Mutations in a minibinder designed against a HicB family protein

The binder covered a surface formed by the edge of a β-sheet and the helix lying beside it, on a HicB family protein from the Parcubacteria group. This surface offered backbone groups for strand pairing, tryptophans on the sheet, and both acidic and hydrophobic side chains along the helix. All structures and outcomes described here were computed, with designs judged at their predicted interface, and none was measured.

Target sequence: MKKNSFTAVYKKTGKWYAAWVEEMSGVNTQGRTIKEARENLKEALALVIEENRLINRPKSRKNIIRESVVV

Starting binder, 84 residues: MKEATIKIKNEKGEELEIRLRKREAKPNLIEILVREIKGEGPKGPNVFYLLYEEAIDEVKEDPDLLLSKEELKKIFEIAEELLQ

Folding the sequences together gives this model.
Amino acid sequence: MKKNSFTAVYKKTGKWYAAWVEEMSGVNTQGRTIKEARENLKEALALVIEENRLINRPKSRKNIIRESVVV
Amino acid sequence: MKEATIKIKNEKGEELEIRLRKREAKPNLIEILVREIKGEGPKGPNVFYLLYEEAIDEVKEDPDLLLSKEELKKIFEIAEELLQ
């Protein structure tokens, strides 16, 4: 998965655009226009990434090694 | 921002913690953060919805999501009651 960017997908159904990204499940939003859907998608992505960081943080710092990985 | 957290069991029997948030500036747009509660070790990824209630039937279907559309509709009813 590219850490620098995501591939946005927009699907019009009725009067709405559903929006998500190809690289990960679990991000779902909508907009009345593509512009609105894009803005909401950026917000949803940022929130999911930050929340996943909080959930996956080790409960103890003892015996923990952390490093950045670029793919 | 109005916020509530509930715990439910989905149709598959998985225990879920759901955080609901509503912004006063966009009262029709609901944040729904779902995560599975299980065991020790890293938990699975969050599932995040940022949805308009009137467009819930237009949500993308994805088998990796923790809630079905019918379950989402029930969550919206709960959000309306808790976040008035």

The binder's fourth strand paired with the target around Gly26 and Asn28, and the following loop and helix lay over target Trp16. Each variant carried one binder mutation, made in the current lead and compared with it.

Alanine in place of Leu51, in the loop after the fourth strand, left predicted binding unchanged. The leucine had rested against target Gln30, which alanine hardly reached. Binder Ala55 now packed there but lost its backbone hydrogen bond to that residue. The leucine's bulk appeared dispensable.

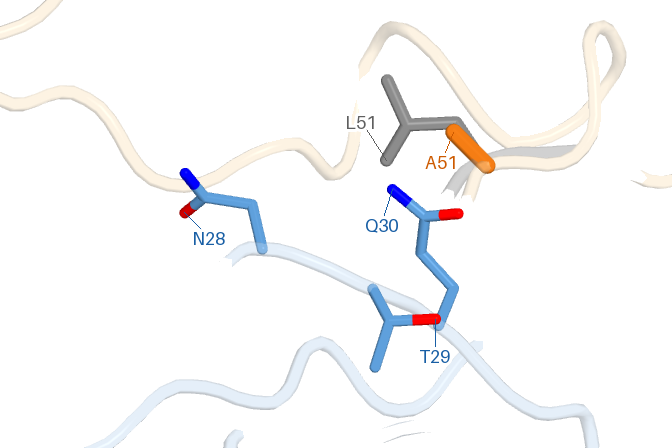
Alanine in place of Leu51 near target Asn28, Thr29 and Gln30, with the old side chain gray, the new one orange and target residues blue. Here and below, any dashes link polar atoms that lie close in one sampled model; the text goes by what most predictions agree on, which may be fewer bonds.

Histidine in place of Asn46, on the fourth strand, was predicted to be tolerated, with no gain. Histidine kept a hydrogen bond to target Asn52, although the backbone bond to it disappeared. Either polar side chain seemed adequate, and the lead stayed as it was.

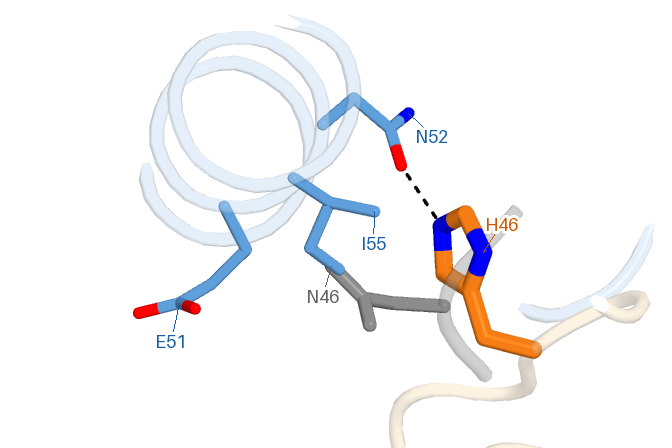
Histidine in place of Asn46, beside target Glu51, Asn52 and Ile55.

With asparagine in place of Phe48, on the same strand, the variant ranked about level and was not retained. The ring had packed against target Ala44, Leu47 and Val48, of which asparagine reached only Val48. Backbone pairing with target Gly26 and Asn28 survived, suggesting that it mattered more than the ring.

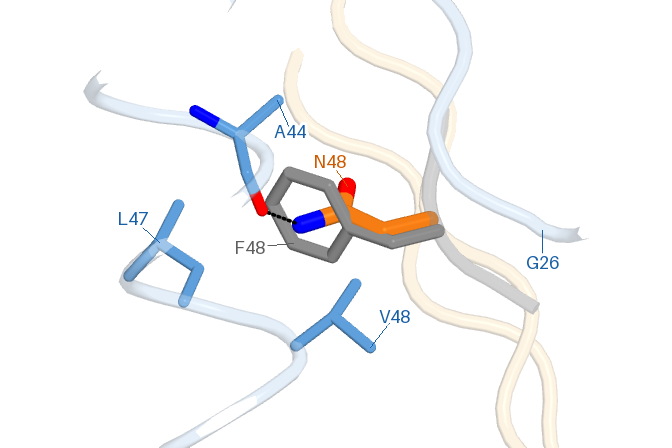
Asparagine in place of Phe48, with target Gly26, Ala44, Leu47 and Val48.

Leucine in place of Tyr49, the next strand residue, ranked better and became the current lead. Both side chains lay against target Asn28, but binder Asp62 now hydrogen-bonded to that asparagine and to the backbone of target Gly26. The smaller residue may have let Asp62 approach.

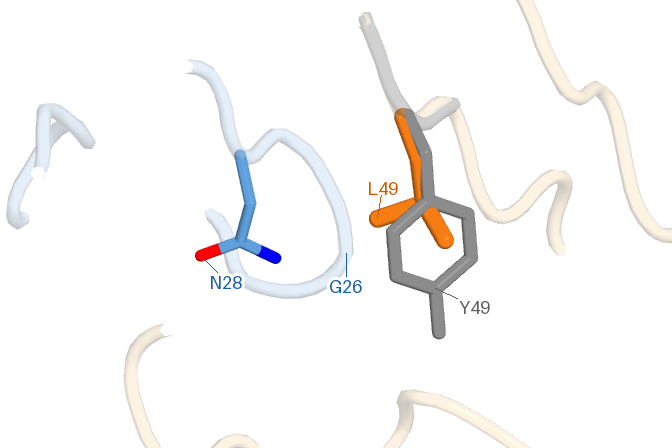
Leucine in place of Tyr49, next to target Gly26 and Asn28.

Tryptophan in place of Phe48 came out behind in the prediction. It preserved the strand pairing and the packing on target Leu47 and Val48, but lost Ala44. As asparagine had been tolerated without that contact, a poor fit of the larger ring was the likelier cause.

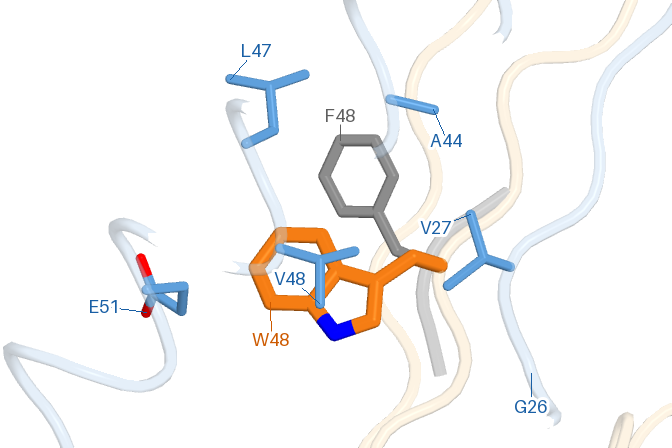
Tryptophan in place of Phe48, among target Gly26, Ala44, Leu47, Val48 and Glu51.

Leucine in place of Ala55, in the binder's first helix, was predicted to be severely damaging. Alanine had sat against target Trp16, whereas the leucine variant could not be placed reliably on the target. There was probably too little room for a branched side chain.

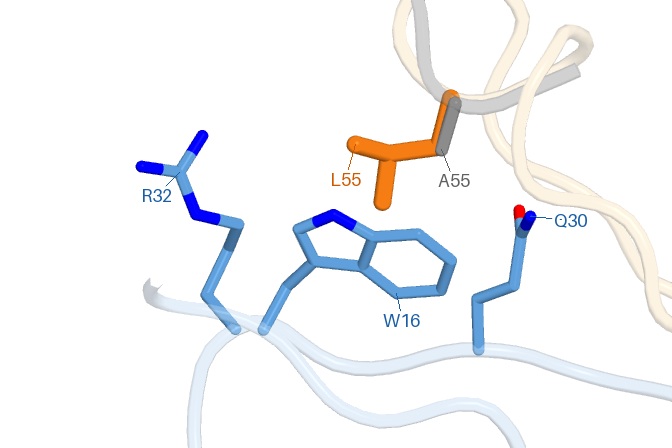
Leucine in place of Ala55, near target Trp16, Gln30 and Arg32.

Predicted binding was reduced by isoleucine in place of Arg19, on the second strand. Arginine had formed a salt bridge with target Glu51, while the short, uncharged isoleucine made no lasting contact. Binder Arg35 paired with the glutamate in this model, apparently without making up the loss.

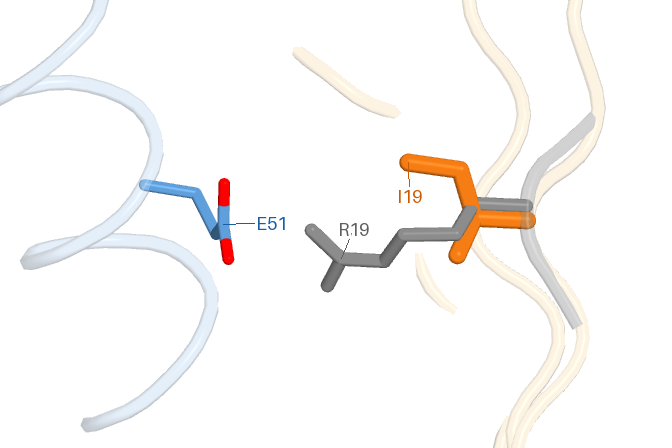
Isoleucine in place of Arg19, opposite target Glu51.

Proline in place of Tyr52, in the loop before the first helix, ranked worse. Tyrosine had packed on target Trp16, Gln30 and Glu36, hydrogen-bonding to Glu36 and, through the backbone, to Gln30. Only the Trp16 contact remained, and the fourth strand also lost contacts. Proline's rigid backbone, which lacks an amide hydrogen, may have suited this loop poorly.

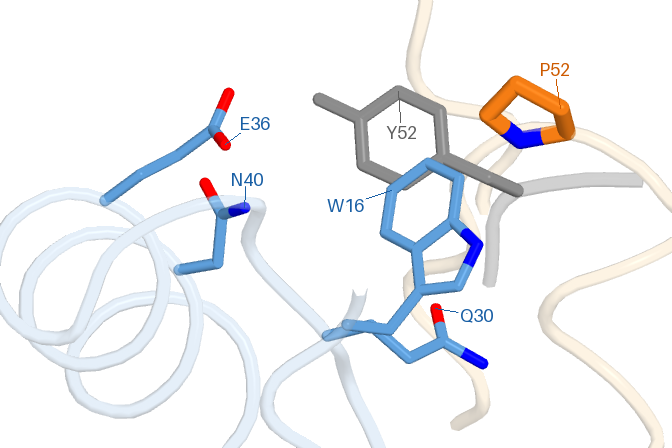
Proline in place of Tyr52, with target Trp16, Gln30, Glu36 and Asn40.

Glutamine in place of Leu51 improved predicted binding and was carried forward. Where leucine had simply touched target Gln30, glutamine made a backbone hydrogen bond to it and also bonded to target Glu36, as suits a polar amide. The binder shifted as well: its Lys26 gained a salt bridge with target Glu43, and its Leu29 and Glu31 settled on target Asn40 and Leu47. Binder Arg35 left target Ile55, and binder Asn46 left target Asn52. The benefit may have come from this whole rearrangement.

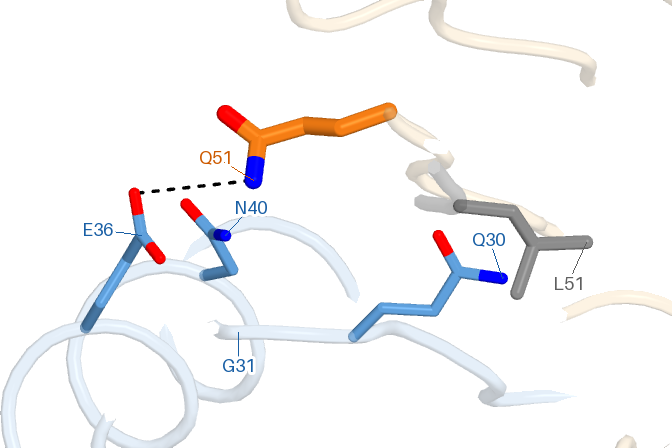
Glutamine in place of Leu51 near target Gln30, Gly31, Glu36 and Asn40, with the old binder laid onto the new pose.

Serine in place of Ala55 came out behind this new lead. It kept the packing on target Trp16 and Gln30 and added a hydrogen bond to Gln30, but binder Gln51 and Tyr52 lost their backbone bonds to that residue. Even a hydroxyl seemed enough to disturb this close fit.

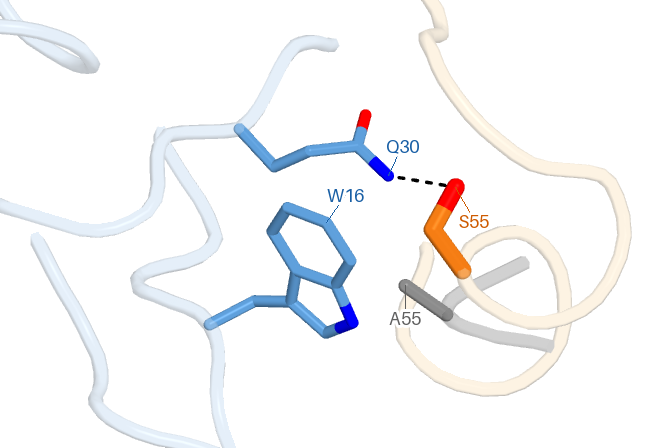
Serine in place of Ala55, against target Trp16 and Gln30.

A variant with tyrosine in place of Glu58, further along the first helix, ranked worse. Tyrosine retained the glutamate's contact with target Thr13 and also reached target Trp16. The contacts did not account for the decline.

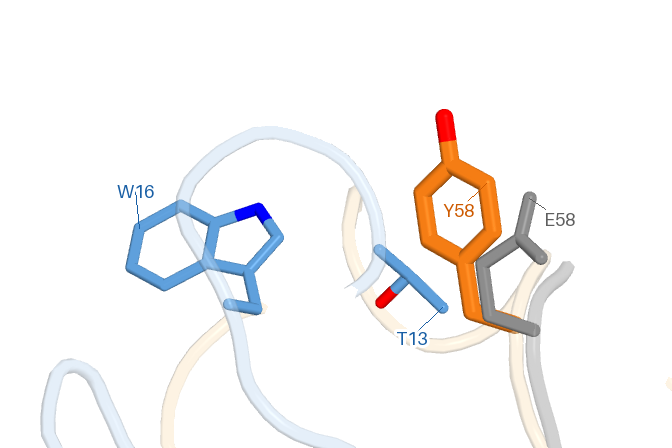
Tyrosine in place of Glu58, beside target Thr13 and Trp16.

Histidine in place of Leu49 sharply reduced predicted binding. In the shifted pose, the leucine paired with the backbone of target Asn28 and packed on target Asn40, Glu43 and Ala44, suggesting that the strand had slid by one residue. Histidine kept these contacts and added hydrogen bonds, although binder Tyr52 lost its backbone bond to target Gln30. Enclosing a polar ring against the helix may have cost more than the new bonds returned.

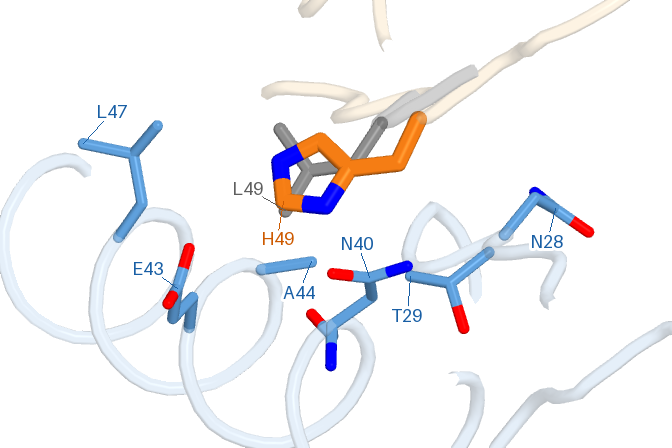
Histidine in place of Leu49, among target Asn28, Thr29, Asn40, Glu43 and Ala44.

Glutamine in place of Asn46 was predicted to be advantageous, and this variant became the current lead. Both amides lay against target Gly26. The gains appeared further away, where binder Tyr52 packed on target Gly31 and hydrogen-bonded to target Glu36, so the local contacts offered no clear explanation.

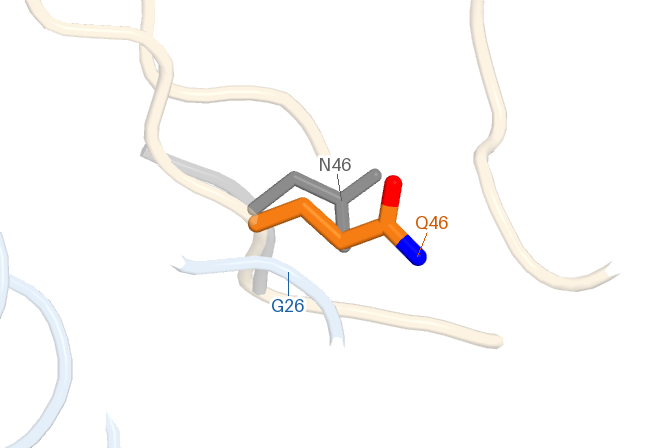
Glutamine in place of Asn46, next to target Gly26.

Arginine in place of Glu54, in the first helix, ranked far worse. Glutamate had lain against target Trp16, but arginine found no stable partner. Binder Tyr52 lost packing, and the salt bridge from binder Arg19 to target Glu51 broke. The longer, oppositely charged side chain may have unsettled the interface well beyond its own site.

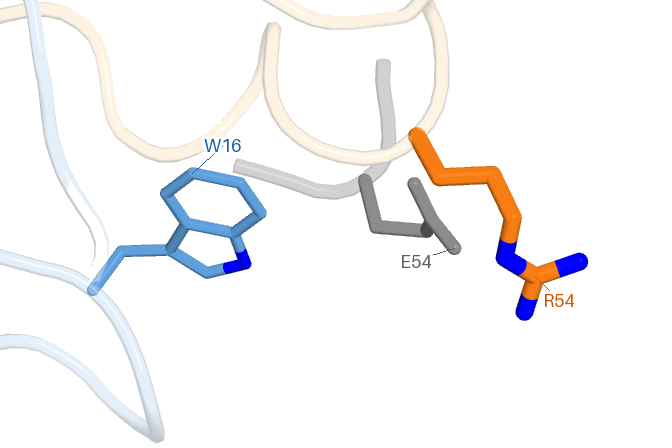
Arginine in place of Glu54, near target Trp16.

Lysine in place of Arg35, on the third strand, left predicted binding essentially unchanged and was not adopted. The arginine no longer had a consistent target contact, whereas lysine formed a salt bridge with target Glu51. This perhaps added little because binder Arg19 already paired with that glutamate.

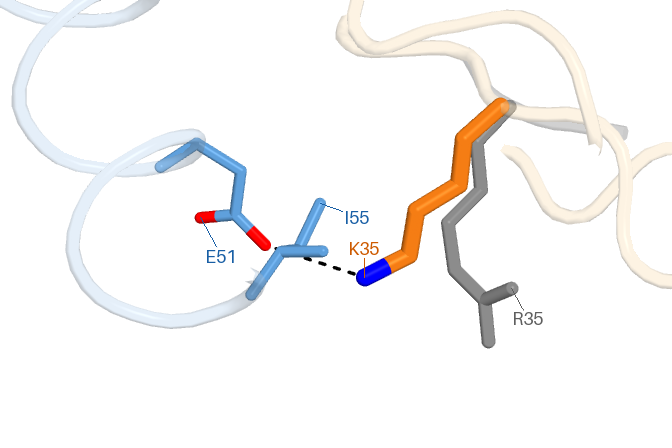
Lysine in place of Arg35, with target Glu51 and Ile55.

With arginine in place of Pro45, just before the fourth strand, the design came out far behind in the prediction. Proline had nestled against target Glu51, Asn52 and Ile55. Arginine lost Asn52 and formed no salt bridge, while binder Val59 and Asp62 lost their contacts with target Asn28 and Ser25. The compact, rigid proline probably helped position the strand.

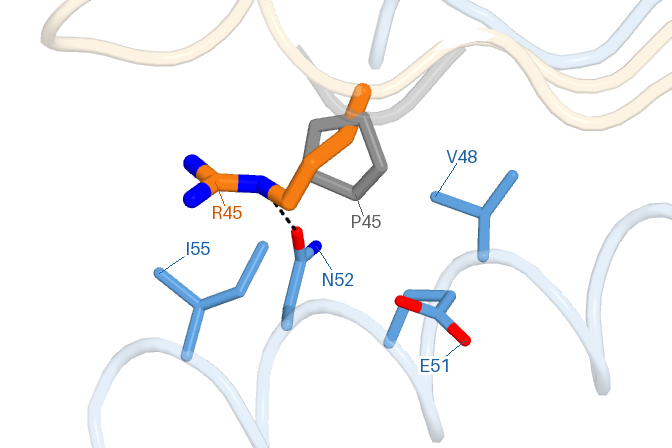
Arginine in place of Pro45, facing target Val48, Glu51, Asn52 and Ile55.

Aspartate in place of Tyr52 ranked better and was carried forward. It gave up the tyrosine's packing on target Gln30, Gly31, Arg32 and Glu36 and the hydrogen bond to Glu36, but kept the Trp16 contact and the backbone bond to Gln30 that proline had lost. Binder Leu49 and Gln51 gained hydrogen bonds to the backbone of target Gln30, and Gln51 reached target Trp16. A smaller residue with an ordinary backbone may have allowed the strand pairing to extend.

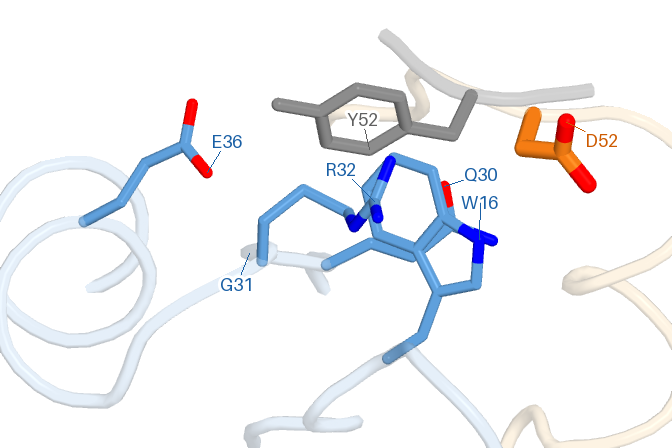
Aspartate in place of Tyr52, with target Trp16, Gln30, Gly31, Arg32 and Glu36.

Lysine in place of Gln46 reduced predicted binding. It stayed against target Gly26 and hydrogen-bonded to target Ser25, but binder Asp62 lost its own bond to that serine. Lysine may have displaced a more useful interaction.

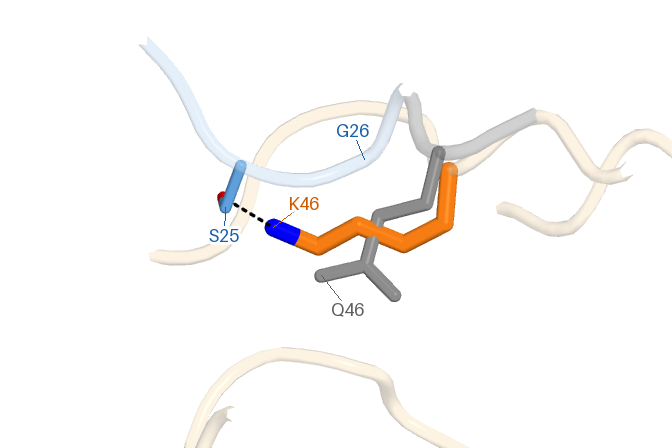
Lysine in place of Gln46, beside target Ser25 and Gly26.

The best design overall carried glutamine in place of Asn46, leucine in place of Tyr49, glutamine in place of Leu51 and aspartate in place of Tyr52. It ranked far better than the starting binder, and its interface was predicted with confidence.

Final binder: MKEATIKIKNEKGEELEIRLRKREAKPNLIEILVREIKGEGPKGPQVFLLQDEEAIDEVKEDPDLLLSKEELKKIFEIAEELLQ

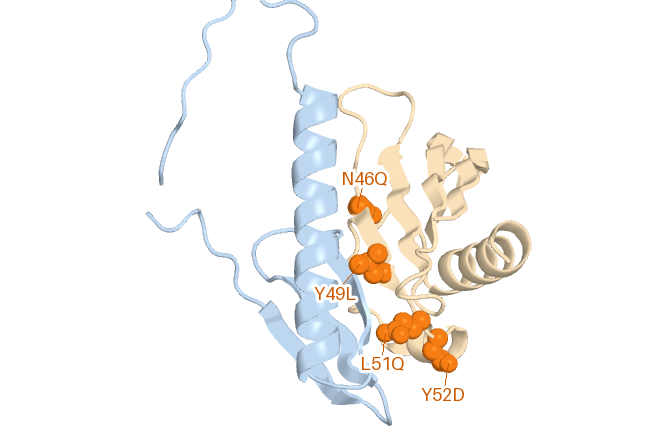
The whole final complex, with the target pale blue, the binder pale orange and side chains that differ from the start as orange spheres.

The predictions favored a binder strand paired with the target backbone from Gly26 to Gln30, with the aliphatic binder residues Val47 and Leu49 facing the target helix around Ala44. Proline at binder position 45 and a neutral glutamine at 46 suited one end of this strand. At the other, glutamine at 51 reached target Gln30 and Glu36, and a small aspartate at 52 kept its backbone bond to Gln30. Near target Trp16 and Thr13, the models preferred alanine at binder position 55 and glutamates at 54 and 58. Basic binder residues complemented the acidic helix, with Arg19 meeting target Glu51, and Arg23 and Lys26 meeting target Glu43.

The predictions disfavored removing binder Arg19, enlarging Ala55, and introducing histidine at 49, proline at 52, tyrosine at 58 or positive charge at 45, 46 or 54. Tryptophan at 48 was also disfavored in the original pose. Added hydrogen bonds or packing did not reliably improve predicted binding, particularly when they displaced existing contacts.